The binder covered a mostly helical face of a bacterial anti-sigma factor antagonist, where hydrophobic side chains lie among small polar residues, lysines and arginines. The structures and binding effects described here were all computed, and none was measured.

Target: MELSEKKAGKVTVLTLDGRLDASSATDFKDTIKRLIGNNEKFLVIDMKDVTFVDSTGLGGLISCLRNINKANGEIKISSLRDDVRAIFELTRLHSLFEIFHDEQTAVAHFED

Starting binder: SMSVEEVFQSMTYDDLRGFFAVVNEQDLREMARDAEEDGDPELAQEYRNAADAYVEFMAEEAAQ

The binder's first two helices lay against the target's I87, L90, T91, R92 and L96, while its third and fourth reached S55, I62, S63 and R66. Each design was made from the incumbent, the best binder up to that point. Replacements always refer to the binder, and the residues they contact belong to the target.

## Design 1: V7L

V7, in the first helix, rested against target R92 and L96. V7L likely made the binder tighter than the starting design, and it became the incumbent. Leucine kept the same partners, while the binder's M2 lost a backbone hydrogen bond to S95. The longer side chain may have fitted better, but the contacts alone did not explain the gain.

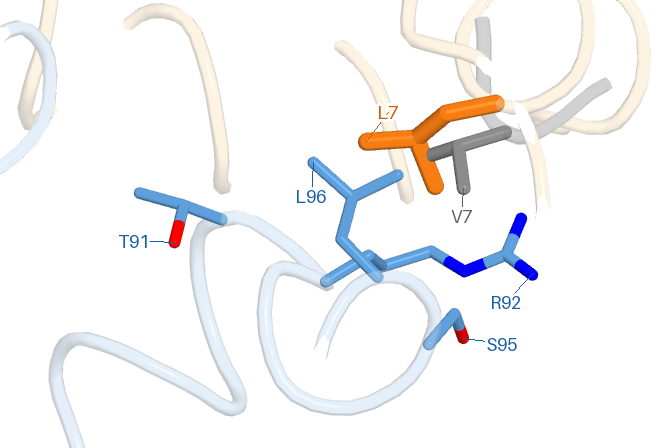
V7L beside target R92 and L96, with the old side chain gray, the new one orange and target residues blue. The close-ups each come from a single predicted structure, whose polar contacts are dashed; a bond that most other predictions lack is treated as absent in the text.

## Design 2: G18R+V22S+L43I+E46L

In the second helix, G18 grazed target L90 and V22 lay against I87, L90 and T91. In the fourth, L43 met I62 and R66, while E46 had no lasting partner. The variant looked like a far worse binder than the incumbent in the prediction. It could not be placed reliably on the target. A polar serine facing a hydrophobic patch was one plausible cause among several.

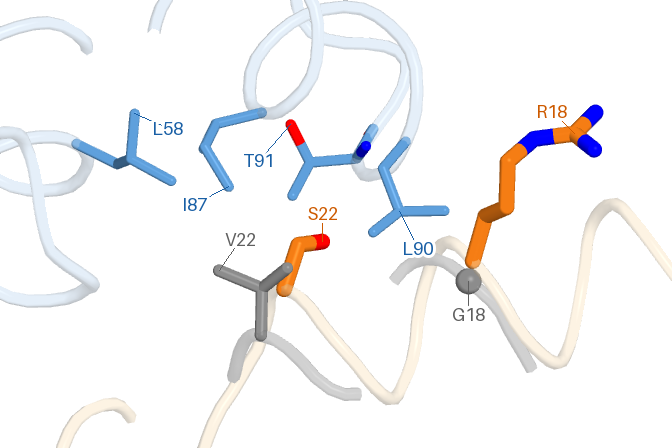
V22S and G18R, overlaid on the incumbent's pose, near target I87, L90 and T91.

## Design 3: E5F+L7V+D34S

E5 had no regular partner, L7 touched target R92 and L96, and D34, in the third helix, brushed K29. In the model, these replacements appeared to leave the binder worse at binding. F5 found no partner, S34 still only brushed K29, and V7 added S95 as M2 lost it. Giving up leucine may have mattered, as may exposing a phenylalanine.

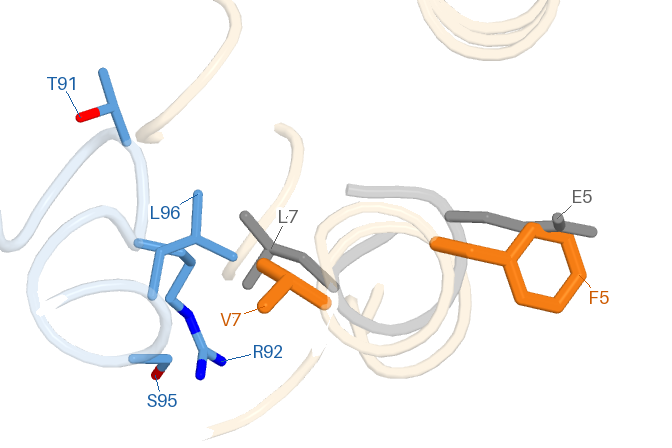
L7V and E5F with target R92, S95 and L96.

## Design 4: L43W

L43 sat against target I62 and R66. L43W, compared with the incumbent, was predicted to reduce affinity sharply. Tryptophan kept R66 but lost I62, and the binder's F19 lost a backbone hydrogen bond to L90. New contacts from M31 to G59 and from D34 to K29 and S63 did not compensate. The indole was probably too bulky and shifted the binder's seating.

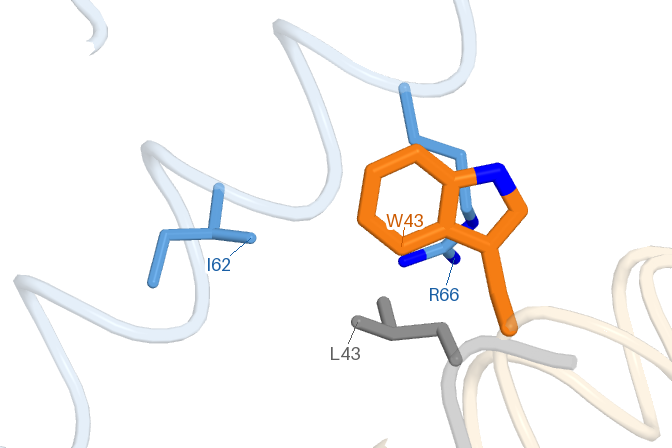
L43W with target I62 and R66.

## Design 5: M2I+S10E+D27M+L43D

M2 touched target S95, S10 hydrogen-bonded to R92, D27 hydrogen-bonded to S55, and L43 covered I62 and R66. What these replacements produced was much weaker predicted binding. No dependable complex emerged. Placing a carboxylate against I62 could have been costly, as could removing the hydrogen-bonding group at 27.

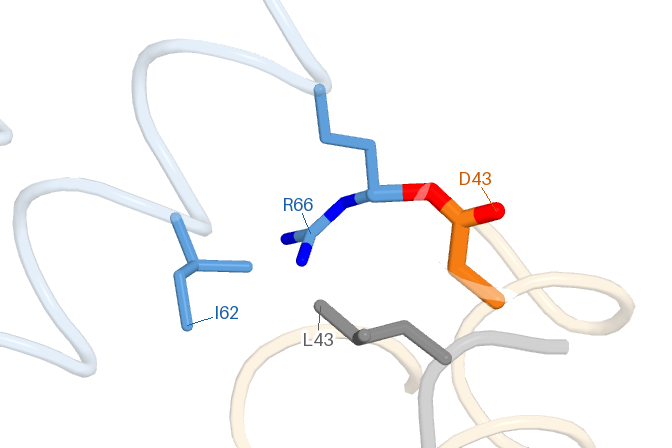
L43D with target I62 and R66.

## Design 6: M2W+D34K+L43F+Y47F

M2 touched target S95 and L43 met I62 and R66, while D34 skimmed K29 and Y47 skimmed G59 and I62. Benchmarked against the incumbent, the variant ranked about equally for predicted binding and was not kept. W2 reached L65 and L96, K34 remained peripheral, F47 settled against I62 and M31 against G59, but L7 lost R92. Unlike tryptophan, F43 held both of leucine's partners, suggesting room for a smaller ring.

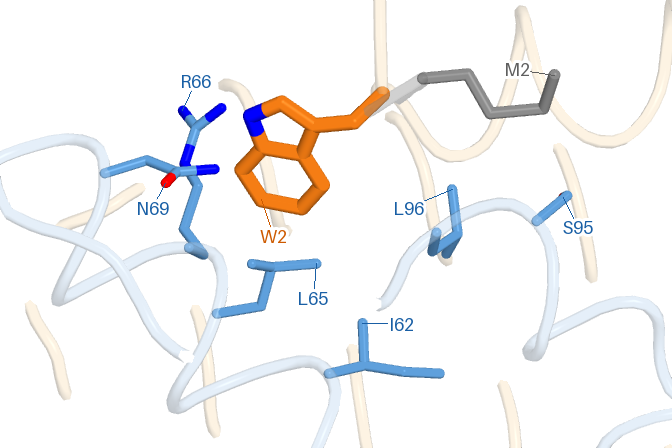
M2W with target L65, S95 and L96.

## Design 7: S3D+V22F+M31F+A53E

S3 lightly touched target L96, V22 met I87, L90 and T91, M31 grazed S55 and G59, and the binder's A53 had no stable partner. Together the replacements likely made a tighter binder, and all were carried forward.

F22 spread across target D54, S55, L58, I87 and T91, and F31 lay over S55, T56 and G59. D3 and E53 added no contacts. D34 gained a salt bridge to K29, while L43 lost I62 and F19 its bond to L90, so those losses need not be damaging. Glycine leaves room for a flat ring, which may have suited F31, although no replacement could be credited alone.

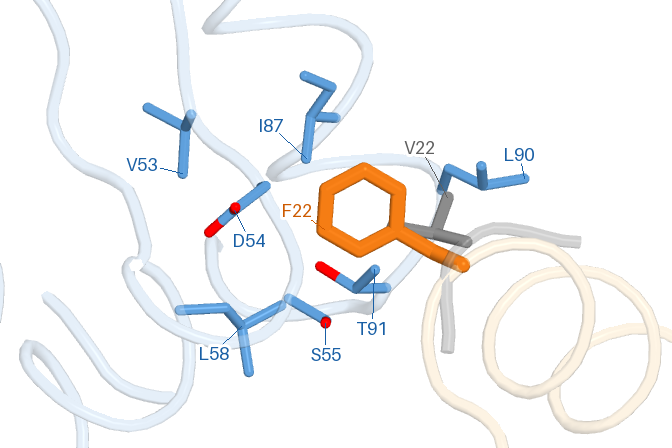
V22F with target D54, S55, L58, I87 and T91.

## Design 8: E5D+L7V+F31M+D34N

In the new incumbent, E5 and D34 formed salt bridges with target R66 and K29, L7 met R92 and L96, and F31 covered S55, T56 and G59. The modelled variant looked like a far worse binder. V7 kept its partners, but M31 made only glancing contact, and F22 lost S55. Both salt bridges vanished, though D38 and E42 picked up K29 and R66. Poorer coverage around S55 may have contributed.

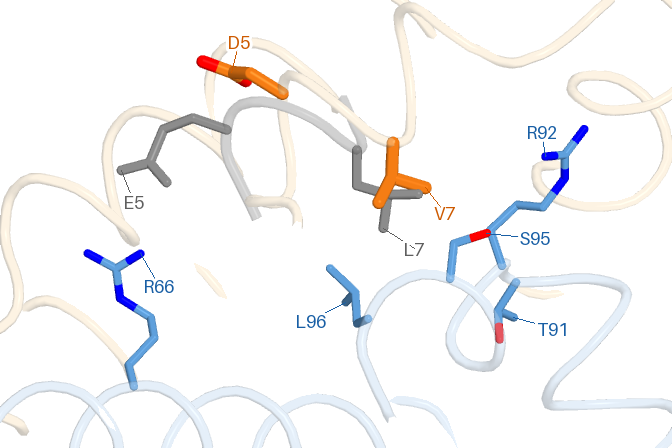
L7V and E5D with target R66, R92 and L96.

## Design 9: V4M+F22D+F31L

V4 leaned on target L96, F22 occupied the patch around L58, I87 and T91, and F31 covered S55, T56 and G59. In the model, this set appeared to leave the binder far worse at binding. Its position on the target was uncertain. Aspartate would be expensive to bury in that patch, especially near the target's D54, though the other replacements may have shared the blame.

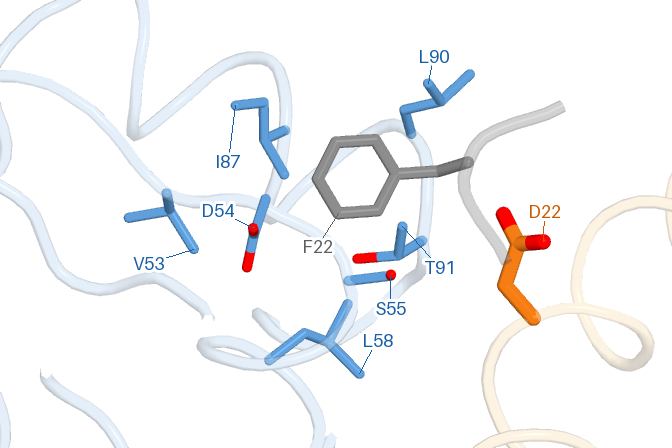
F22D, overlaid on the incumbent's pose, near target D54, L58 and I87.

## Design 10: L7V+F22I+F31M+Y47F

L7 contacted target R92 and L96, F22 and F31 flanked S55, and Y47 just reached I62. The combination was predicted to reduce affinity greatly relative to the incumbent. I22 retained only I87 and T91, and M31 lost T56. V7 kept its partners, and F47 and L43 both engaged I62. As in design 8, removing the ring at 31 accompanied a large drop, although both designs also carried L7V.

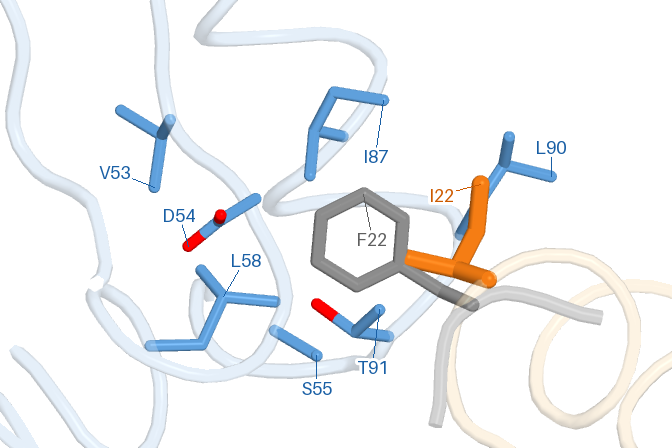
F22I with target S55, L58, I87 and T91.

## Design 11: L7V+D34S+E46L

L7 lay against target R92 and L96, D34 paired with K29, and E46 had no consistent partner. These replacements produced tighter predicted binding, and the variant became the incumbent. V7 added S95, S34 hydrogen-bonded to K29, and L46 stayed out of contact, leaving the gain without a clear structural explanation. L7V and D34S had also appeared in the weaker design 3, so their effect apparently depended on the surrounding sequence.

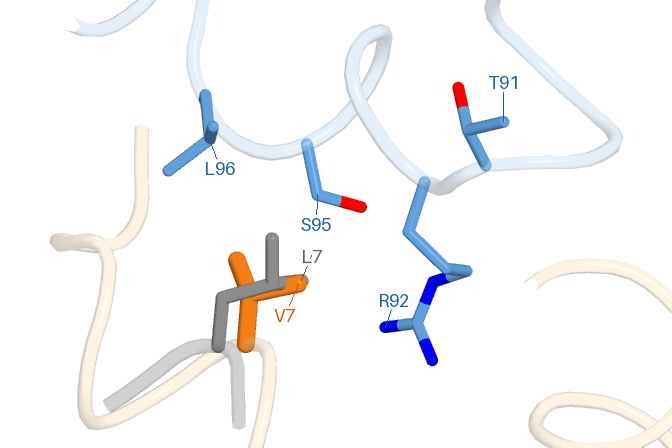
L7V with target R92, S95 and L96.

## Design 12: S1Q+M11Q+G39Q+D40Q

S1 hydrogen-bonded to the backbone of target L96, and M11 rested on R92. In the loop after the third helix, G39 brushed K70 and D40 formed a salt bridge with R66. Benchmarked against the incumbent, the variant ranked far lower for predicted binding. No convincing bound arrangement was found. Glutamine lacks the charge of D40 and the backbone freedom of G39, and either loss could have mattered.

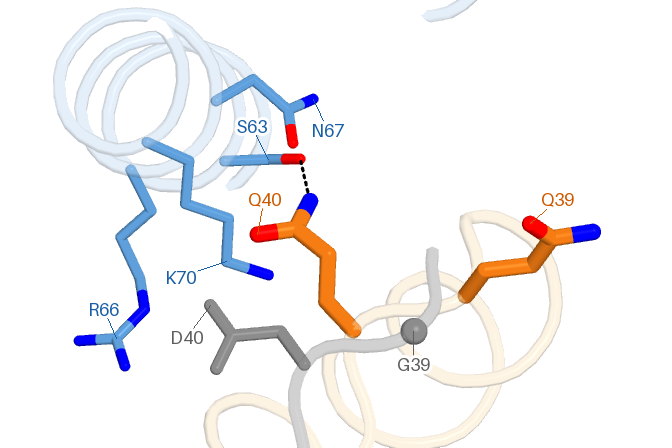
D40Q and G39Q with target R66 and K70.

## Design 13: F22R

F22 spanned target D54, S55, L58, I87 and T91. F22R likely made the binder much looser than the incumbent. Arginine kept only T91 and formed no salt bridge with D54, while small gains by the binder's D15, D27 and D40 did not make up the difference. This single replacement suggested that the hydrophobic patch tolerated a charged group poorly.

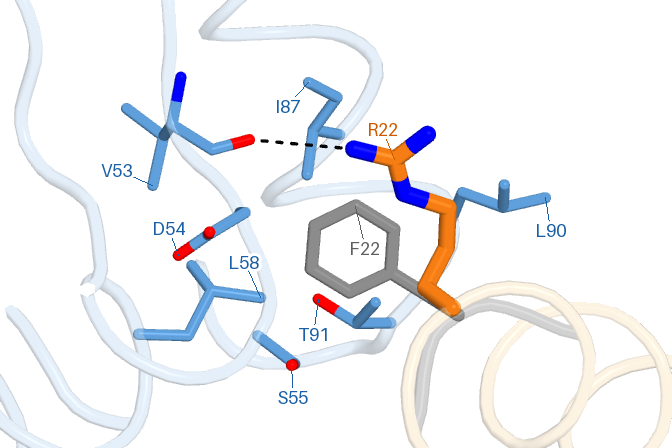
F22R with target D54, L58, I87 and T91.

## Design 14: D15W+F19Q+F22R+D27T

D15 formed a salt bridge with target R92, F19 lay on T91, F22 filled the neighbouring patch, and D27 hydrogen-bonded to S55. The variant looked like a far worse binder in the prediction. The model could not settle on a placement. F22R had been damaging alone, so little could be inferred about its companions.

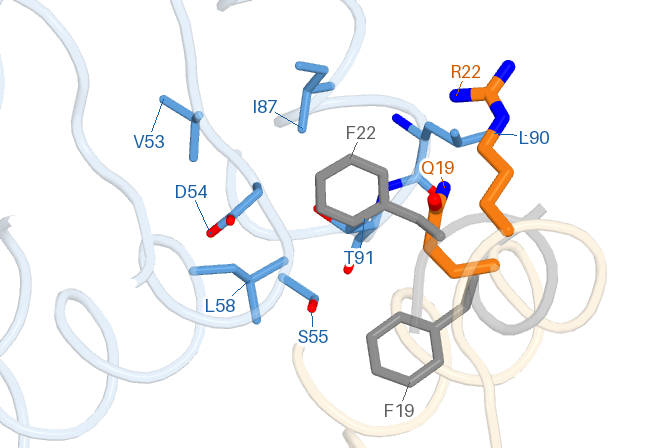
F22R and F19Q, overlaid on the incumbent's pose, near target L58, I87 and T91.

## Design 15: M2N+D27T+L43R

M2 shared a backbone hydrogen bond with target S95, D27 bonded to S55, and L43 met I62 and R66. In the model, these replacements appeared to leave the binder much worse at binding. The complex was too uncertain to interpret. An arginine at 43 would face both the hydrophobic I62 and the like charge of R66, a plausible but unisolated cause.

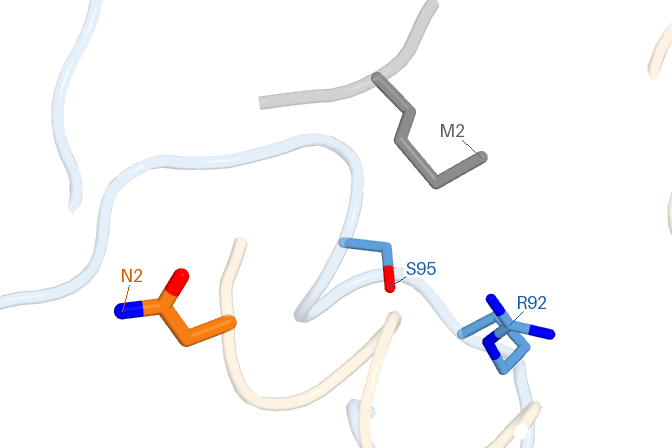
M2N, overlaid on the incumbent's pose, near target R92 and S95.

## Design 16: F22V

F22 reached from target D54 and S55 across L58 to I87 and T91. F22V was predicted to roughly preserve affinity, and the incumbent stayed. Valine touched only L90 and T91, while D15 added contact with R92 and D27 with S55. The ring's broad footprint was evidently dispensable here, which pointed tentatively to F31 as the more useful phenylalanine from design 7.

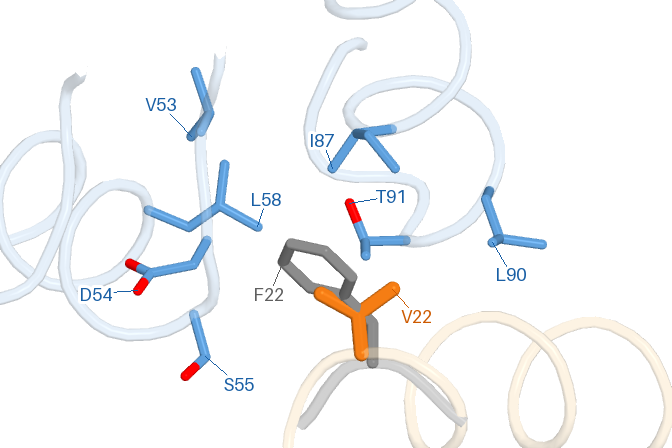
F22V with target L58, I87, L90 and T91.

## Design 17: G18W+F19W+F22Y+E42Y

G18 grazed target L90, F19 rested on T91, F22 covered the patch around L58, and E42 grazed R66. What the set produced was far weaker predicted binding. Yet W18 lay against L90, W19 kept T91, and Y22 kept phenylalanine's partners while hydrogen-bonding to the backbone of target V53. Y42 remained marginal. The contacts did not explain the loss, though crowding along the second helix was possible.

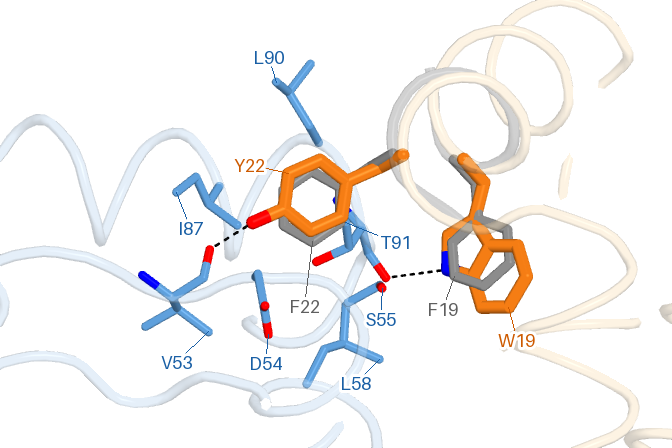
F22Y and F19W with target V53, L58, I87 and T91.

## Design 18: D15S+G39A+L43R

D15 paired with target R92, G39 skimmed K70, and L43 sat against I62 and R66. Benchmarked against the incumbent, the variant ranked far lower for predicted binding. It had no trustworthy docked structure. L43R was again a suspect, alongside the removal of D15's charge and a stiffer loop.

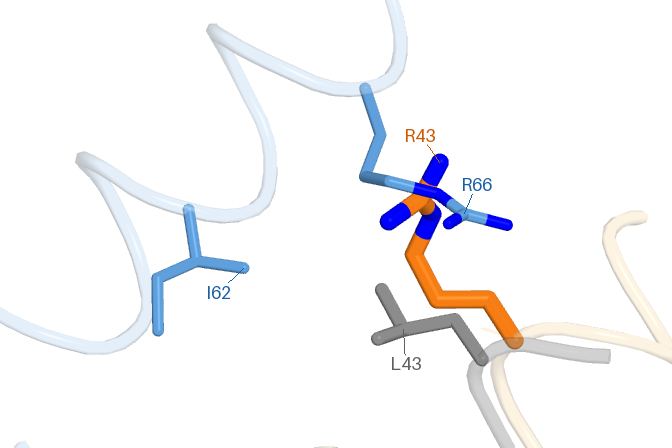
L43R, overlaid on the incumbent's pose, near target I62 and R66.

## What the target favors

The best binder was design 11, which differed from the start by S3D+V22F+M31F+D34S+E46L+A53E. Its interface was confidently modelled, and its predicted binding was far better than the starting design's.

Final binder: SMDVEEVFQSMTYDDLRGFFAFVNEQDLREFARSAEEDGDPELAQLYRNAADEYVEFMAEEAAQ

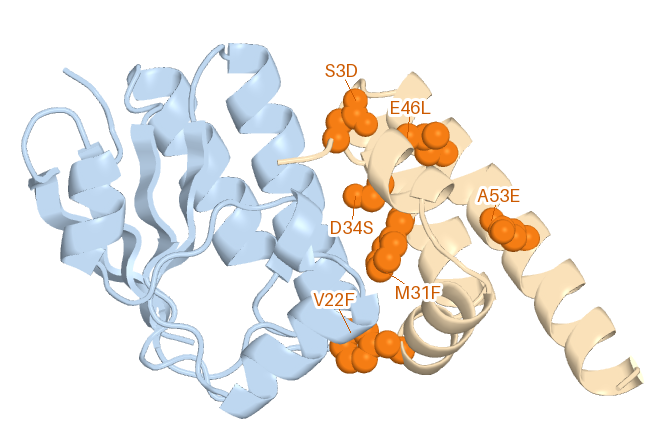
The final complex, with the target pale blue, the binder pale orange and side chains that differ from the start as orange spheres.

The predictions favored hydrophobic side chains at binder positions 22, 31 and 43. Phenylalanine and valine both served at 22, beside target T91. Phenylalanine appeared preferable at 31, over S55, T56 and G59, although it was never tested alone. Leucine, or perhaps phenylalanine, suited 43 against I62 and R66. At 7, beside R92 and L96, valine or leucine worked depending on context.

Around these sat polar contacts that the best design retained: binder D15 with target R92, D27 with S55, D38 with K29 and K33, and D40 with R66. The predictions argued most directly against arginine at 22 and tryptophan at 43. Less directly, they disfavored other charged or polar residues at those positions, several large rings added together on the second helix, and removing the aspartates at 15, 27 and 40.